Substitutions in an antibody Fv against a bacterial lipoprotein

The target, a bacterial lipoprotein: MNRWLKPLAAVAMSAGLLTACATPNASVEIQGEVWFKERIALPPQAVLSVQIQDVSKMDAPAVVLAAFERDDVTTPAPFGFVIPRDQFEAGHTYSVGAKITLDGKLMFINTQSYPIDLGDSAPISVLVQRVGG

The starting Fv: VH: DVQLQESGPSLVKPSQTLSLTCSVTGDSKTSDEASWIRKFPGNRLEYMGYVDGEGDTDYNPSLKSRISITRDTSKNQYYLDLNSVTTEDTATYYCANEHTGYWGQGTLVTVSA VL: DIVLTQSPATLSVTPGNSVSLSCRASQSVGLFLHWYQQKSHESPRLLIKYASYRASGIPSRFSGSGSGTDFTLSINSVETEDFGMYFCQQQTVDSSTFGGGTKLEIK

Backbone model:
């Protein structure tokens, strides 16, 4: 049974209880899952790569801020990053990129943009689609 | 090991609804989904549709207007309904877990007046 | 629709010899091509996934190769239990189609 219970209705902690001494140097949490529609199980050697990318320069390769890799890939595959806020530059565009390779060959990649809103902690659902079709 | 078994009527009259059940038994840590495939006389296989662990469905476009695939997770059962059948729907019907590659034994359904 | 064409339709072989079965796609399917076996009076079972990866429990005499539009299933030193039907399948989010099958029979 693939039954993952959502947390009990977590009452949003009232930010107005007492002002904590909040540090101005907060980290950014980026979390979500990568999913794909292929139903046949991937070979265990498949490798998922998820990257937080600075994509501000359209004619240059993306600059990678953080990366996550794993083998034994299933769908959905959760990911999470905690990145110091000062690594994000104002006016820059950031996105989540994901791909799955098998013995070095690209099998799946996201074909849609997944921009990161630094003010929004909602999970990001990243679809990867087969290549070579 | 996972076993799938189809059950239902072997004879259905034209214009009726064909209703089949897929019962899943055994220890499966990945089996929360089912597909339906049929094999016509002459060995032609046709993918019919799929229901995933969230209950979302995907149907062969040629059948979309008359097919329904559902599940009952408490019984570990999956259901196929095919409306308005004709003699051209005569086939052996299989349920399968495509993730693992296991198929049921199949059940022959004849559509005849 | 992606059409998968299997050849030959029937392949007669003496046990101990090796064979190759062909599957051709009407347009590229990358590595997303799978092979199934169905013996007489048995359920289909997955043999090869993603063109060349054996499913769990499949003997090493079975192998697959190819990409794009041309795919081959090879059986080295055919055994008597290998006779039956072989189907290829491609599967995408919008489509799943099977080839017409190759019957492997004793010569």
């Amino acid at each position: 049974m693939n039954r993952w219970l959502k947390p009990l209705a977590a009452v949003a902690m009232s930010a107005g209880l007492l002002t904590a001494c909040a540090t101005p140097n907060a980290s950014v949490e980026i979390q979500g899952e990568v999913w794909f529609k292929e139903r046949i199980a991937l070979p265990p050697q498949a490798v998922l790569s998820v990257q937080i990318q600075d994509v501000s320069k359209m004619d240059a390769p993306a600059v990678v801020l953080a990366a996550f890799e794993r083998d034994d890939v299933t769908t959905p595959a959760p990911f999470g990053f905690v990145i110091p806020r000062d690594q994000f530059e104002a006016g820059h565009t950031y996105s989540v990129g994901a791909k799955i390779t098998l013995d070095g060959k690209l099998m799946f990649i996201n074909t849609q943009s997944y921009p990161i809103d630094l003010g929004d902690s909602a999970p990001i659902s990243v679809l990867v689609q087969r290549v070579g079709g | 090991d996972v076993q799938l078994q189809e059950s239902g009527p072997s004879l259905v009259k034209p214009s009726q609804t064909l209703s089949l059940t897929c019962s899943v038994t055994g220890d499966s840590k990945t089996s929360d989904e089912a597909s339906w495939i049929r094999k016509f006389p002459g060995n032609r296989l046709e993918y019919m549709g799929y229901v995933d662990g969230e209950g979302d469905t995907d149907y062969n476009p040629s059948l979309k207007s008359r097919i329904s695939i559902t599940r009952d997770t408490s019984k570990n059962q999956y259901y196929l309904d095919l409306n308005s059948v004709t003699t051209e729907d005569t086939a052996t019907y299989y349920c399968a877990n495509e993730h693992t590659g296991y198929w049921g034994q199949g059940t022959l359904v004849t559509v005849s007046a | 629709d992606i059409v998968l064409t299997q050849s030959p339709a029937t392949l007669s072989v003496t046990p101990g010899n090796s064979v190759s079965l062909s599957c051709r796609a009407s347009q590229s399917v990358g590595l997303f091509l799978h092979w199934y076996q169905q013996k007489s009076h048995e359920s289909p079972r997955l043999l090869i996934k993603y063109a060349s990866y054996r499913a769990s429990g499949i003997p090493s005499r079975f192998s697959g190769s190819g990409s794009g539009t041309d795919f081959t299933l090879s059986i080295n030193s055919v055994e008597t239990e290998d006779f039956g039907m072989y189907f290829c399948q491609q599967q995408t989010v919008d489509s799943s189609t099977f080839g017409g099958g190759t019957k492997l029979e004793i010569k």

The site combined a loop running from Lys37 to Gln45, a patch spanning Leu102 to Phe108, and the C-terminal residues Arg130 to Gly133. Antibody residues carry H: or L: for the heavy or light chain and are numbered sequentially along each; residues without a prefix are the target's. All structures and binding effects here came from a prediction model, and none was measured. Each design was compared with its parent, the best design up to that point.

The first design was H:Ser35Tyr, at a CDR-H1 serine that only grazed Arg39. It gave a large predicted loss. The model could not place the antibody with confidence, so there were no reliable contacts to explain why.

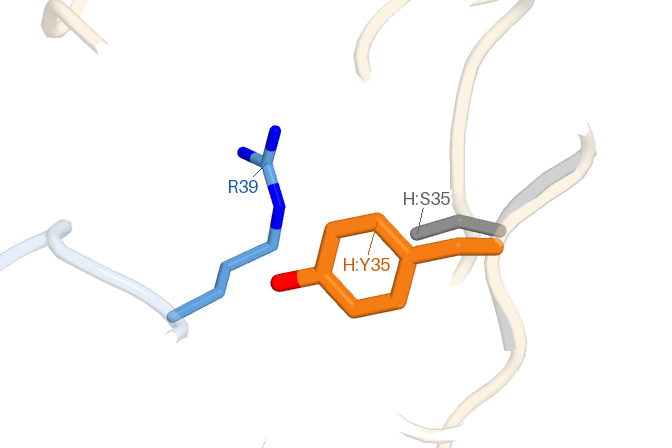
H:Ser35Tyr laid onto the parent's pose near Arg39, with the old side chain gray, the new one orange and target residues blue. In every panel, a dashed line is a polar contact in that particular model; some don't hold up in repeat predictions, and the text doesn't count them.

H:Tyr50Arg replaced a CDR-H2 ring that rested against Arg39. This design came out far behind in the prediction, also without a dependable pose. A positive charge facing Arg39 and close to Lys37 was probably repelled.

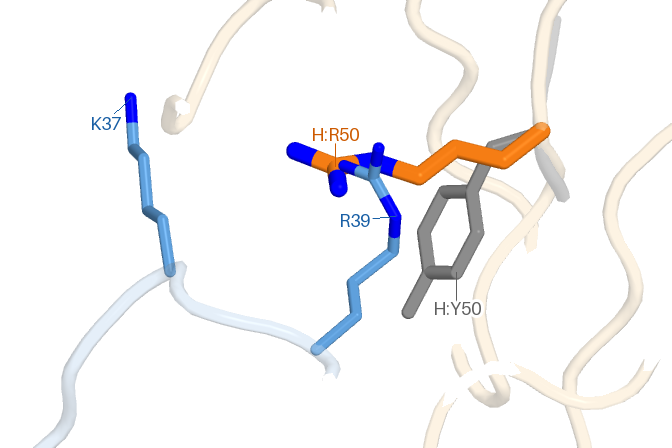
H:Tyr50Arg laid onto the parent's pose, with Lys37 and Arg39.

L:Val29Asp + L:Phe32His changed two CDR-L1 residues. The valine brushed Arg130, Gly132 and Gly133, while the phenylalanine packed against Glu38, Met107, Phe108 and Arg130. The prediction was essentially unchanged. The aspartate formed a salt bridge with Arg130, and the histidine kept the ring's neighbors while hydrogen bonding to Glu38 and the Met107 backbone. The new polar bonds may only have repaid the cost of shedding water.

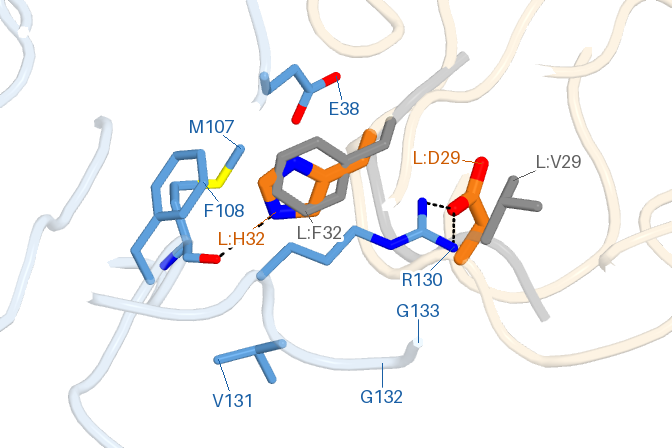
L:Val29Asp + L:Phe32His with Glu38, Met107, Phe108 and Arg130 to Gly133.

L:Ser96Asp altered a CDR-L3 serine at the edge of contact with Arg39. The result was a predicted gain, and this design became the parent. The aspartate made a salt bridge with Arg39, which already paired with H:Glu98, and charge complementarity was the likely benefit. Elsewhere, H:Asp52 and H:Asp56 paired with Lys37, while H:Tyr47 lost its hydrogen bond to Arg39.

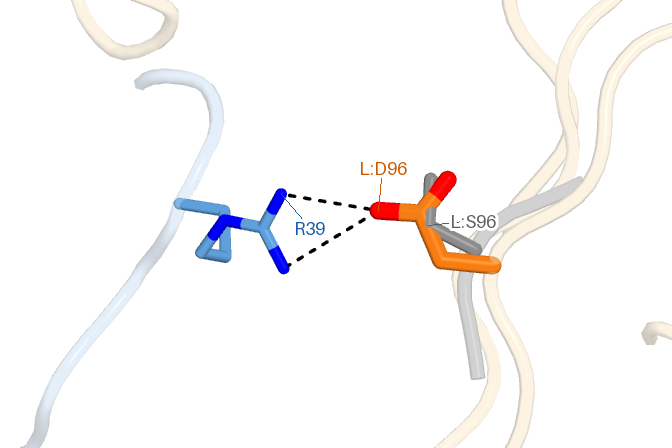
L:Ser96Asp beside Arg39, with the old binder laid onto the new pose.

In CDR-L2, L:Tyr53Asn replaced a residue that lay against Pro43, Gln45 and Leu102 and hydrogen bonded to Asp103. A large predicted loss followed, and no trustworthy pose emerged. A short polar amide is probably a poor cover for the nonpolar faces of proline and leucine.

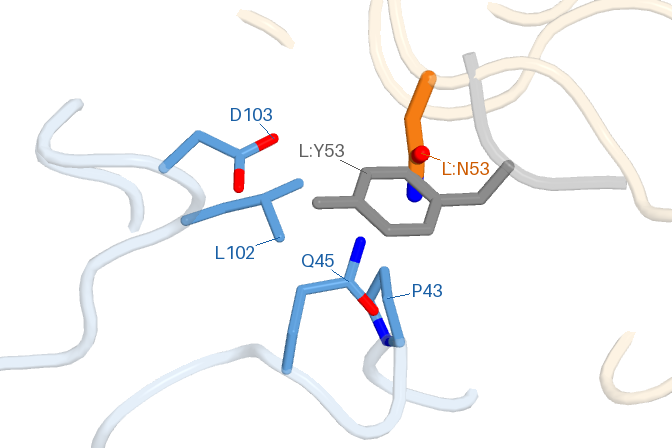
L:Tyr53Asn with Pro43, Gln45, Leu102 and Asp103.

L:Thr92Met changed a CDR-L3 threonine that made only glancing contact with Arg130 and Gly132. It came out ahead in the prediction and was carried forward alongside L:Asp96. The methionine lay along Arg130, Val131 and Gly132, and L:Ser28 and L:Gly30 regained hydrogen bonds to the Gly132 backbone. Removing the branched, polar threonine may have let the target's tail settle against the light chain.

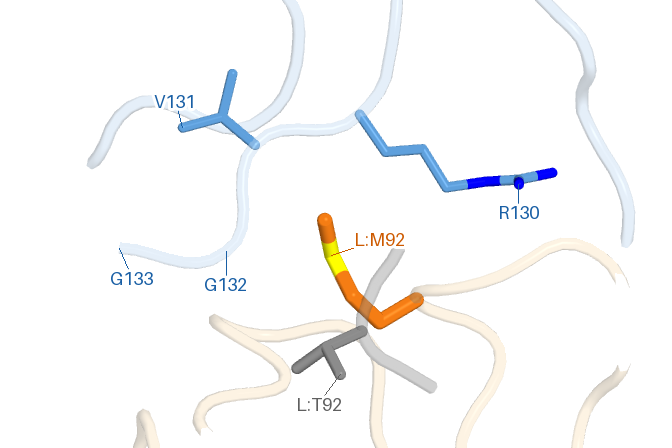
L:Thr92Met with Arg130 to Gly133.

H:Asp58Tyr + L:Met92Asp combined a CDR-H2 position lacking stable target contact with the methionine that lined the tail. This pair fell far behind in the prediction. The pose shifted, the tyrosine found no lasting partner, and L:Asp92 touched Arg130 but sat near the like charge of Glu38. Repulsion was a plausible cause, although the two substitutions were not separated.

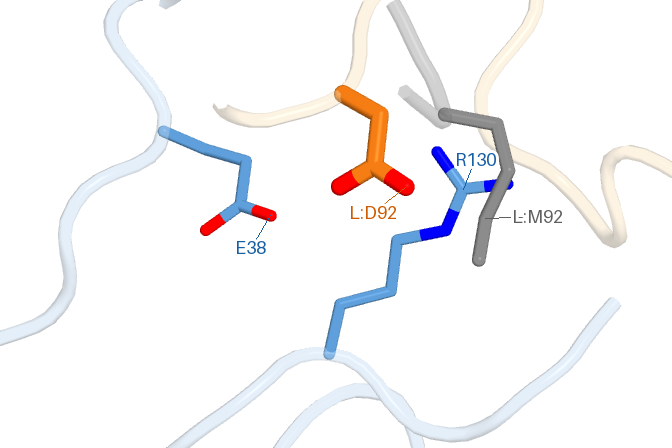
L:Met92Asp with Glu38 and Arg130, the old binder laid onto the new pose.

H:Ser35Trp + H:Tyr50Glu returned to the serine that grazed Arg39 and the tyrosine that packed against it. The design finished level with its parent in the prediction and was not kept. H:Glu50, H:Asp58 and L:Asp94 all gained salt bridges to Arg39, but H:Tyr47 and H:His99 lost contacts there, so the changes may have cancelled. The tryptophan made no consistent target contact. Its tolerance in this pair suggested that bulk alone did not explain the H:Ser35Tyr result.

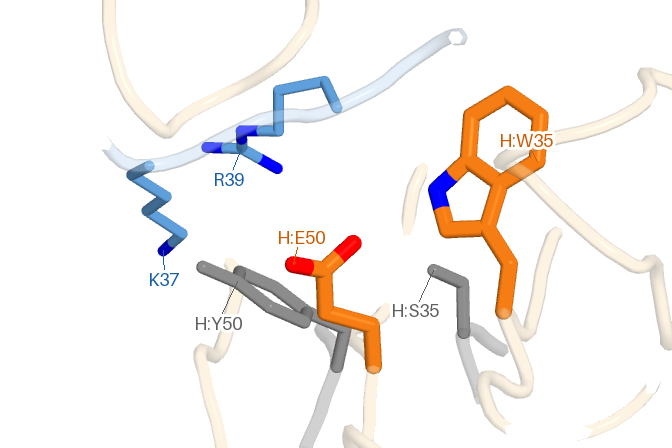
H:Ser35Trp + H:Tyr50Glu with Lys37 and Arg39.

L:Gly30His added a side chain to a CDR-L1 residue whose backbone hydrogen bonded to that of Gly132. The outcome was a predicted loss. The histidine touched Val131, but both CDR-L1 hydrogen bonds to Gly132 disappeared, and L:Met92 came away from Arg130 and Val131. Glycine probably left the room the tail needed to approach.

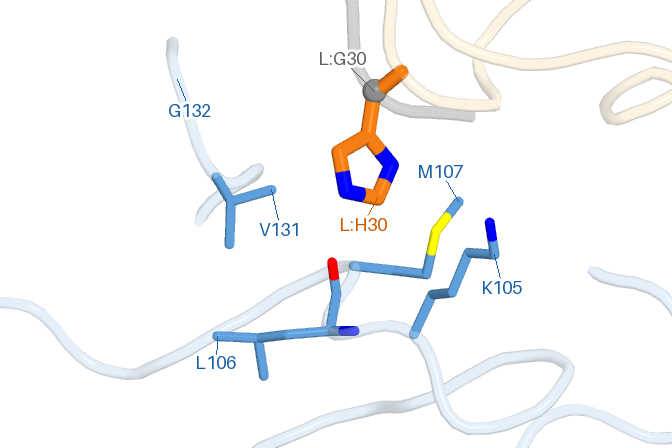
L:Gly30His with Lys105 to Met107, Val131 and Gly132.

L:Phe32Val removed the ring that sat against Met107, Phe108 and Arg130. The prediction put it far behind. Valine reached Glu38, Phe108 and Arg130 but not Met107, and the CDR-L1 hydrogen bonds to Gly132 were lost. Being nonpolar was apparently insufficient without a ring's reach and flat face.

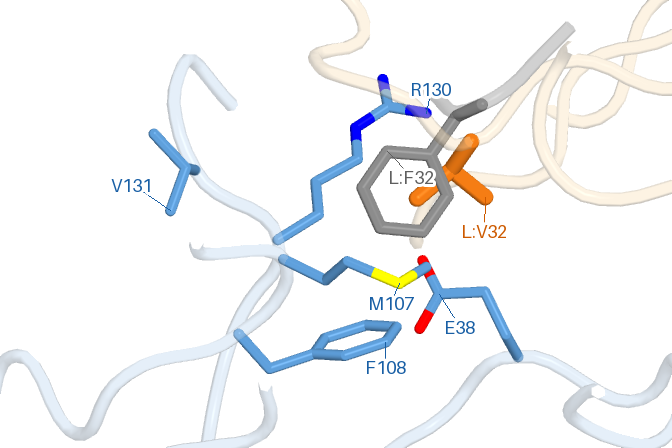
L:Phe32Val with Glu38, Met107, Phe108, Arg130 and Val131.

H:Asp56Asn + L:Phe32Ser changed the same ring along with a CDR-H2 aspartate that had no persistent contact in this parent. The predicted loss was large. The asparagine stayed unengaged, the serine only skimmed Met107 and Arg130, and the bonds to Gly132 again went missing. Given the valine result, the absent ring was the likelier cause.

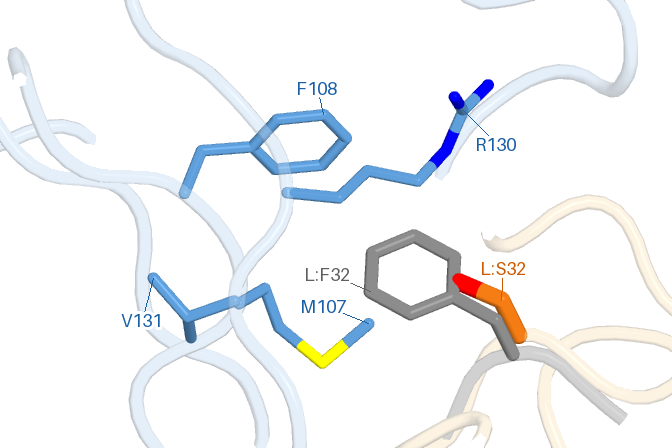
L:Phe32Ser with Met107, Phe108, Arg130 and Val131.

L:Tyr50Val replaced a CDR-L2 tyrosine that hydrogen bonded to the Ile40 backbone and packed against Ile40, Leu42, Pro43 and Met107. It came out far behind in the prediction, with the pose too uncertain to interpret. Valine has neither the hydroxyl nor the span to link these parts of the site, which probably accounted for the drop.

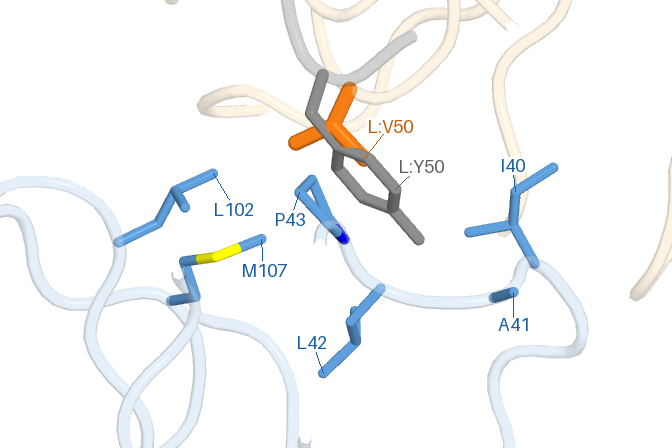
L:Tyr50Val with Ile40 to Pro43, Leu102 and Met107.

L:Ser28Gly + L:His34Glu changed a serine bonded to the Gly132 backbone and a histidine packed against Ile40, both in CDR-L1. Together they produced a large predicted loss. The glycine hardly met Gly132, the glutamate held no target contact, and L:Leu46 also left Ile40. The missing hydroxyl, a charge beside a nonpolar residue, or both could have been responsible.

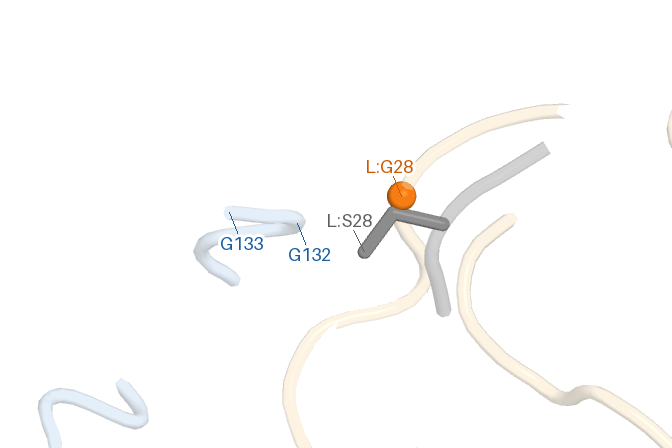
L:Ser28Gly with Gly132 and Gly133.

H:Glu33Tyr + L:Tyr53Ile paired a CDR-H1 glutamate that lightly touched Glu38 and Arg39 with the tyrosine that covered Pro43, Gln45 and Leu102 and bonded to Asp103. This design came out ahead in the prediction and became the parent. Isoleucine kept the packing on Pro43 and Leu102, suggesting, with the asparagine result, that nonpolar cover mattered more than the Asp103 bond. H:Tyr33 had no stable contact, but it removed an acid near Glu38, and H:Tyr50 gained a hydrogen bond to Lys37. Neither substitution could be credited alone.

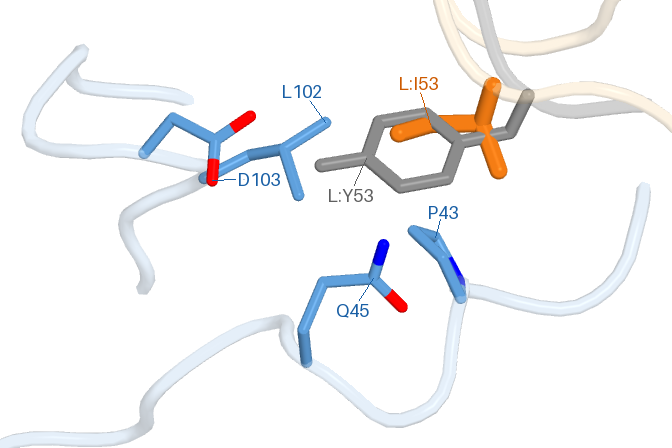
L:Tyr53Ile with Pro43, Gln45, Leu102 and Asp103.

L:Met92Ala trimmed the side chain lying along Arg130, Val131 and Gly132, at a position whose backbone also bonded to Arg130. There was no appreciable predicted change, and methionine stayed. Alanine preserved the backbone bond, while L:Val29 and L:Val93 picked up contacts with Gly132 and Gly133. The earlier gain may therefore have owed more to removing threonine than to methionine's length.

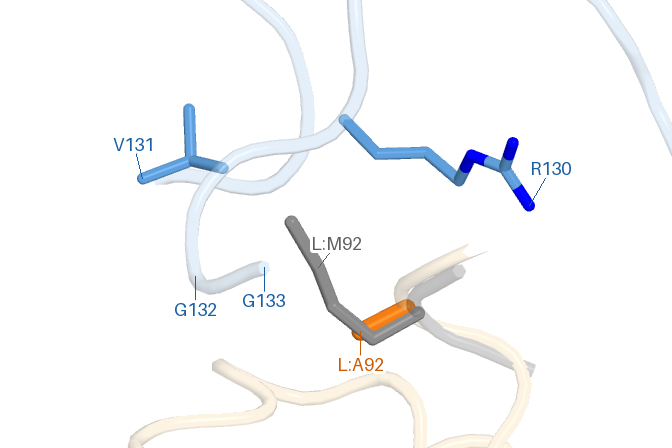
L:Met92Ala with Arg130 to Gly133.

H:Tyr50Arg + L:Leu31Ile replaced the tyrosine now touching both Lys37 and Arg39, and a CDR-L1 leucine resting on Leu102 and Lys105. The pair gave a large predicted loss. Isoleucine kept the leucine's contacts and added Met107, but the arginine made little contact, H:Glu98 lost its salt bridge to Arg39, and H:His99 lost its backbone bond to Ala41. Since H:Tyr50Arg alone had also fallen far behind, its charge was the more probable cause.

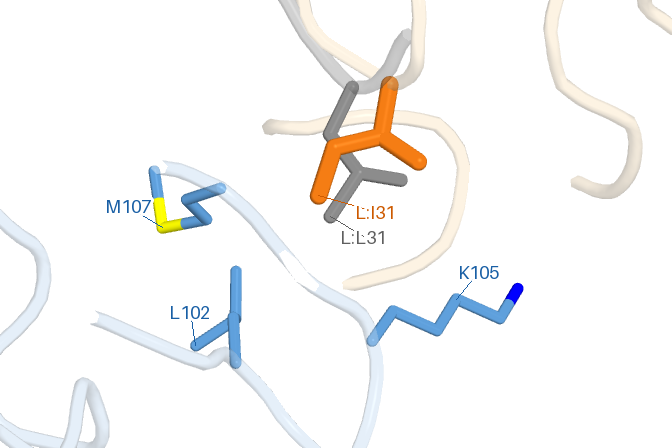
L:Leu31Ile with Leu102, Lys105 and Met107.

The best design overall carried H:Glu33Tyr + L:Tyr53Ile + L:Thr92Met + L:Ser96Asp. It came out far ahead of the start in the prediction, with a confidently modelled interface.

Its sequence: VH: DVQLQESGPSLVKPSQTLSLTCSVTGDSKTSDYASWIRKFPGNRLEYMGYVDGEGDTDYNPSLKSRISITRDTSKNQYYLDLNSVTTEDTATYYCANEHTGYWGQGTLVTVSA VL: DIVLTQSPATLSVTPGNSVSLSCRASQSVGLFLHWYQQKSHESPRLLIKYASIRASGIPSRFSGSGSGTDFTLSINSVETEDFGMYFCQQQMVDSDTFGGGTKLEIK

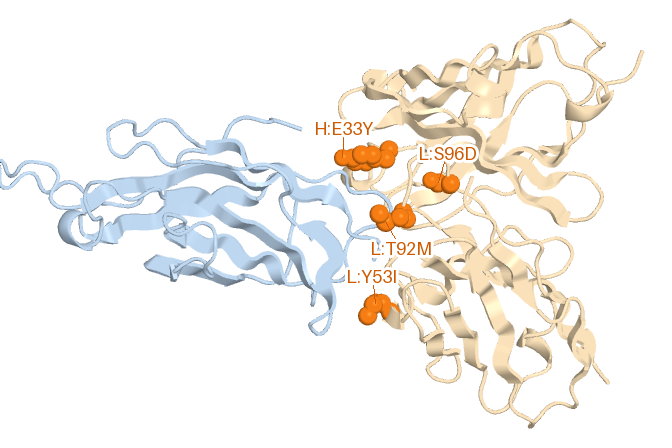
The whole final complex, with the target pale blue, the binder pale orange and side chains that differ from the start as orange spheres.

Overall, the predictions favored acidic partners for the target's basic loop residues, with H:Glu98 and L:Asp96 on Arg39 and L:Asp94 on Lys37, though further salt bridges brought no evident gain. They favored rings at the center: tyrosine at L:50 across Ile40, Leu42, Pro43 and Met107, and phenylalanine at L:32 against Met107, Phe108 and Arg130, where histidine was tolerated alongside L:Asp29. Pro43 and Leu102 were best served by nonpolar cover from L:53. The tail was held through backbone-directed hydrogen bonds from L:Ser28, L:Gly30 and position L:92, where methionine and alanine did about equally well.

The predictions argued against arginine at H:50, tyrosine at H:35, histidine in place of L:Gly30, small replacements for the L:32 and L:50 rings, and asparagine at L:53. Acids at L:92, near Glu38, and at L:34, near Ile40, also looked unfavorable, though each was tested only as part of a pair.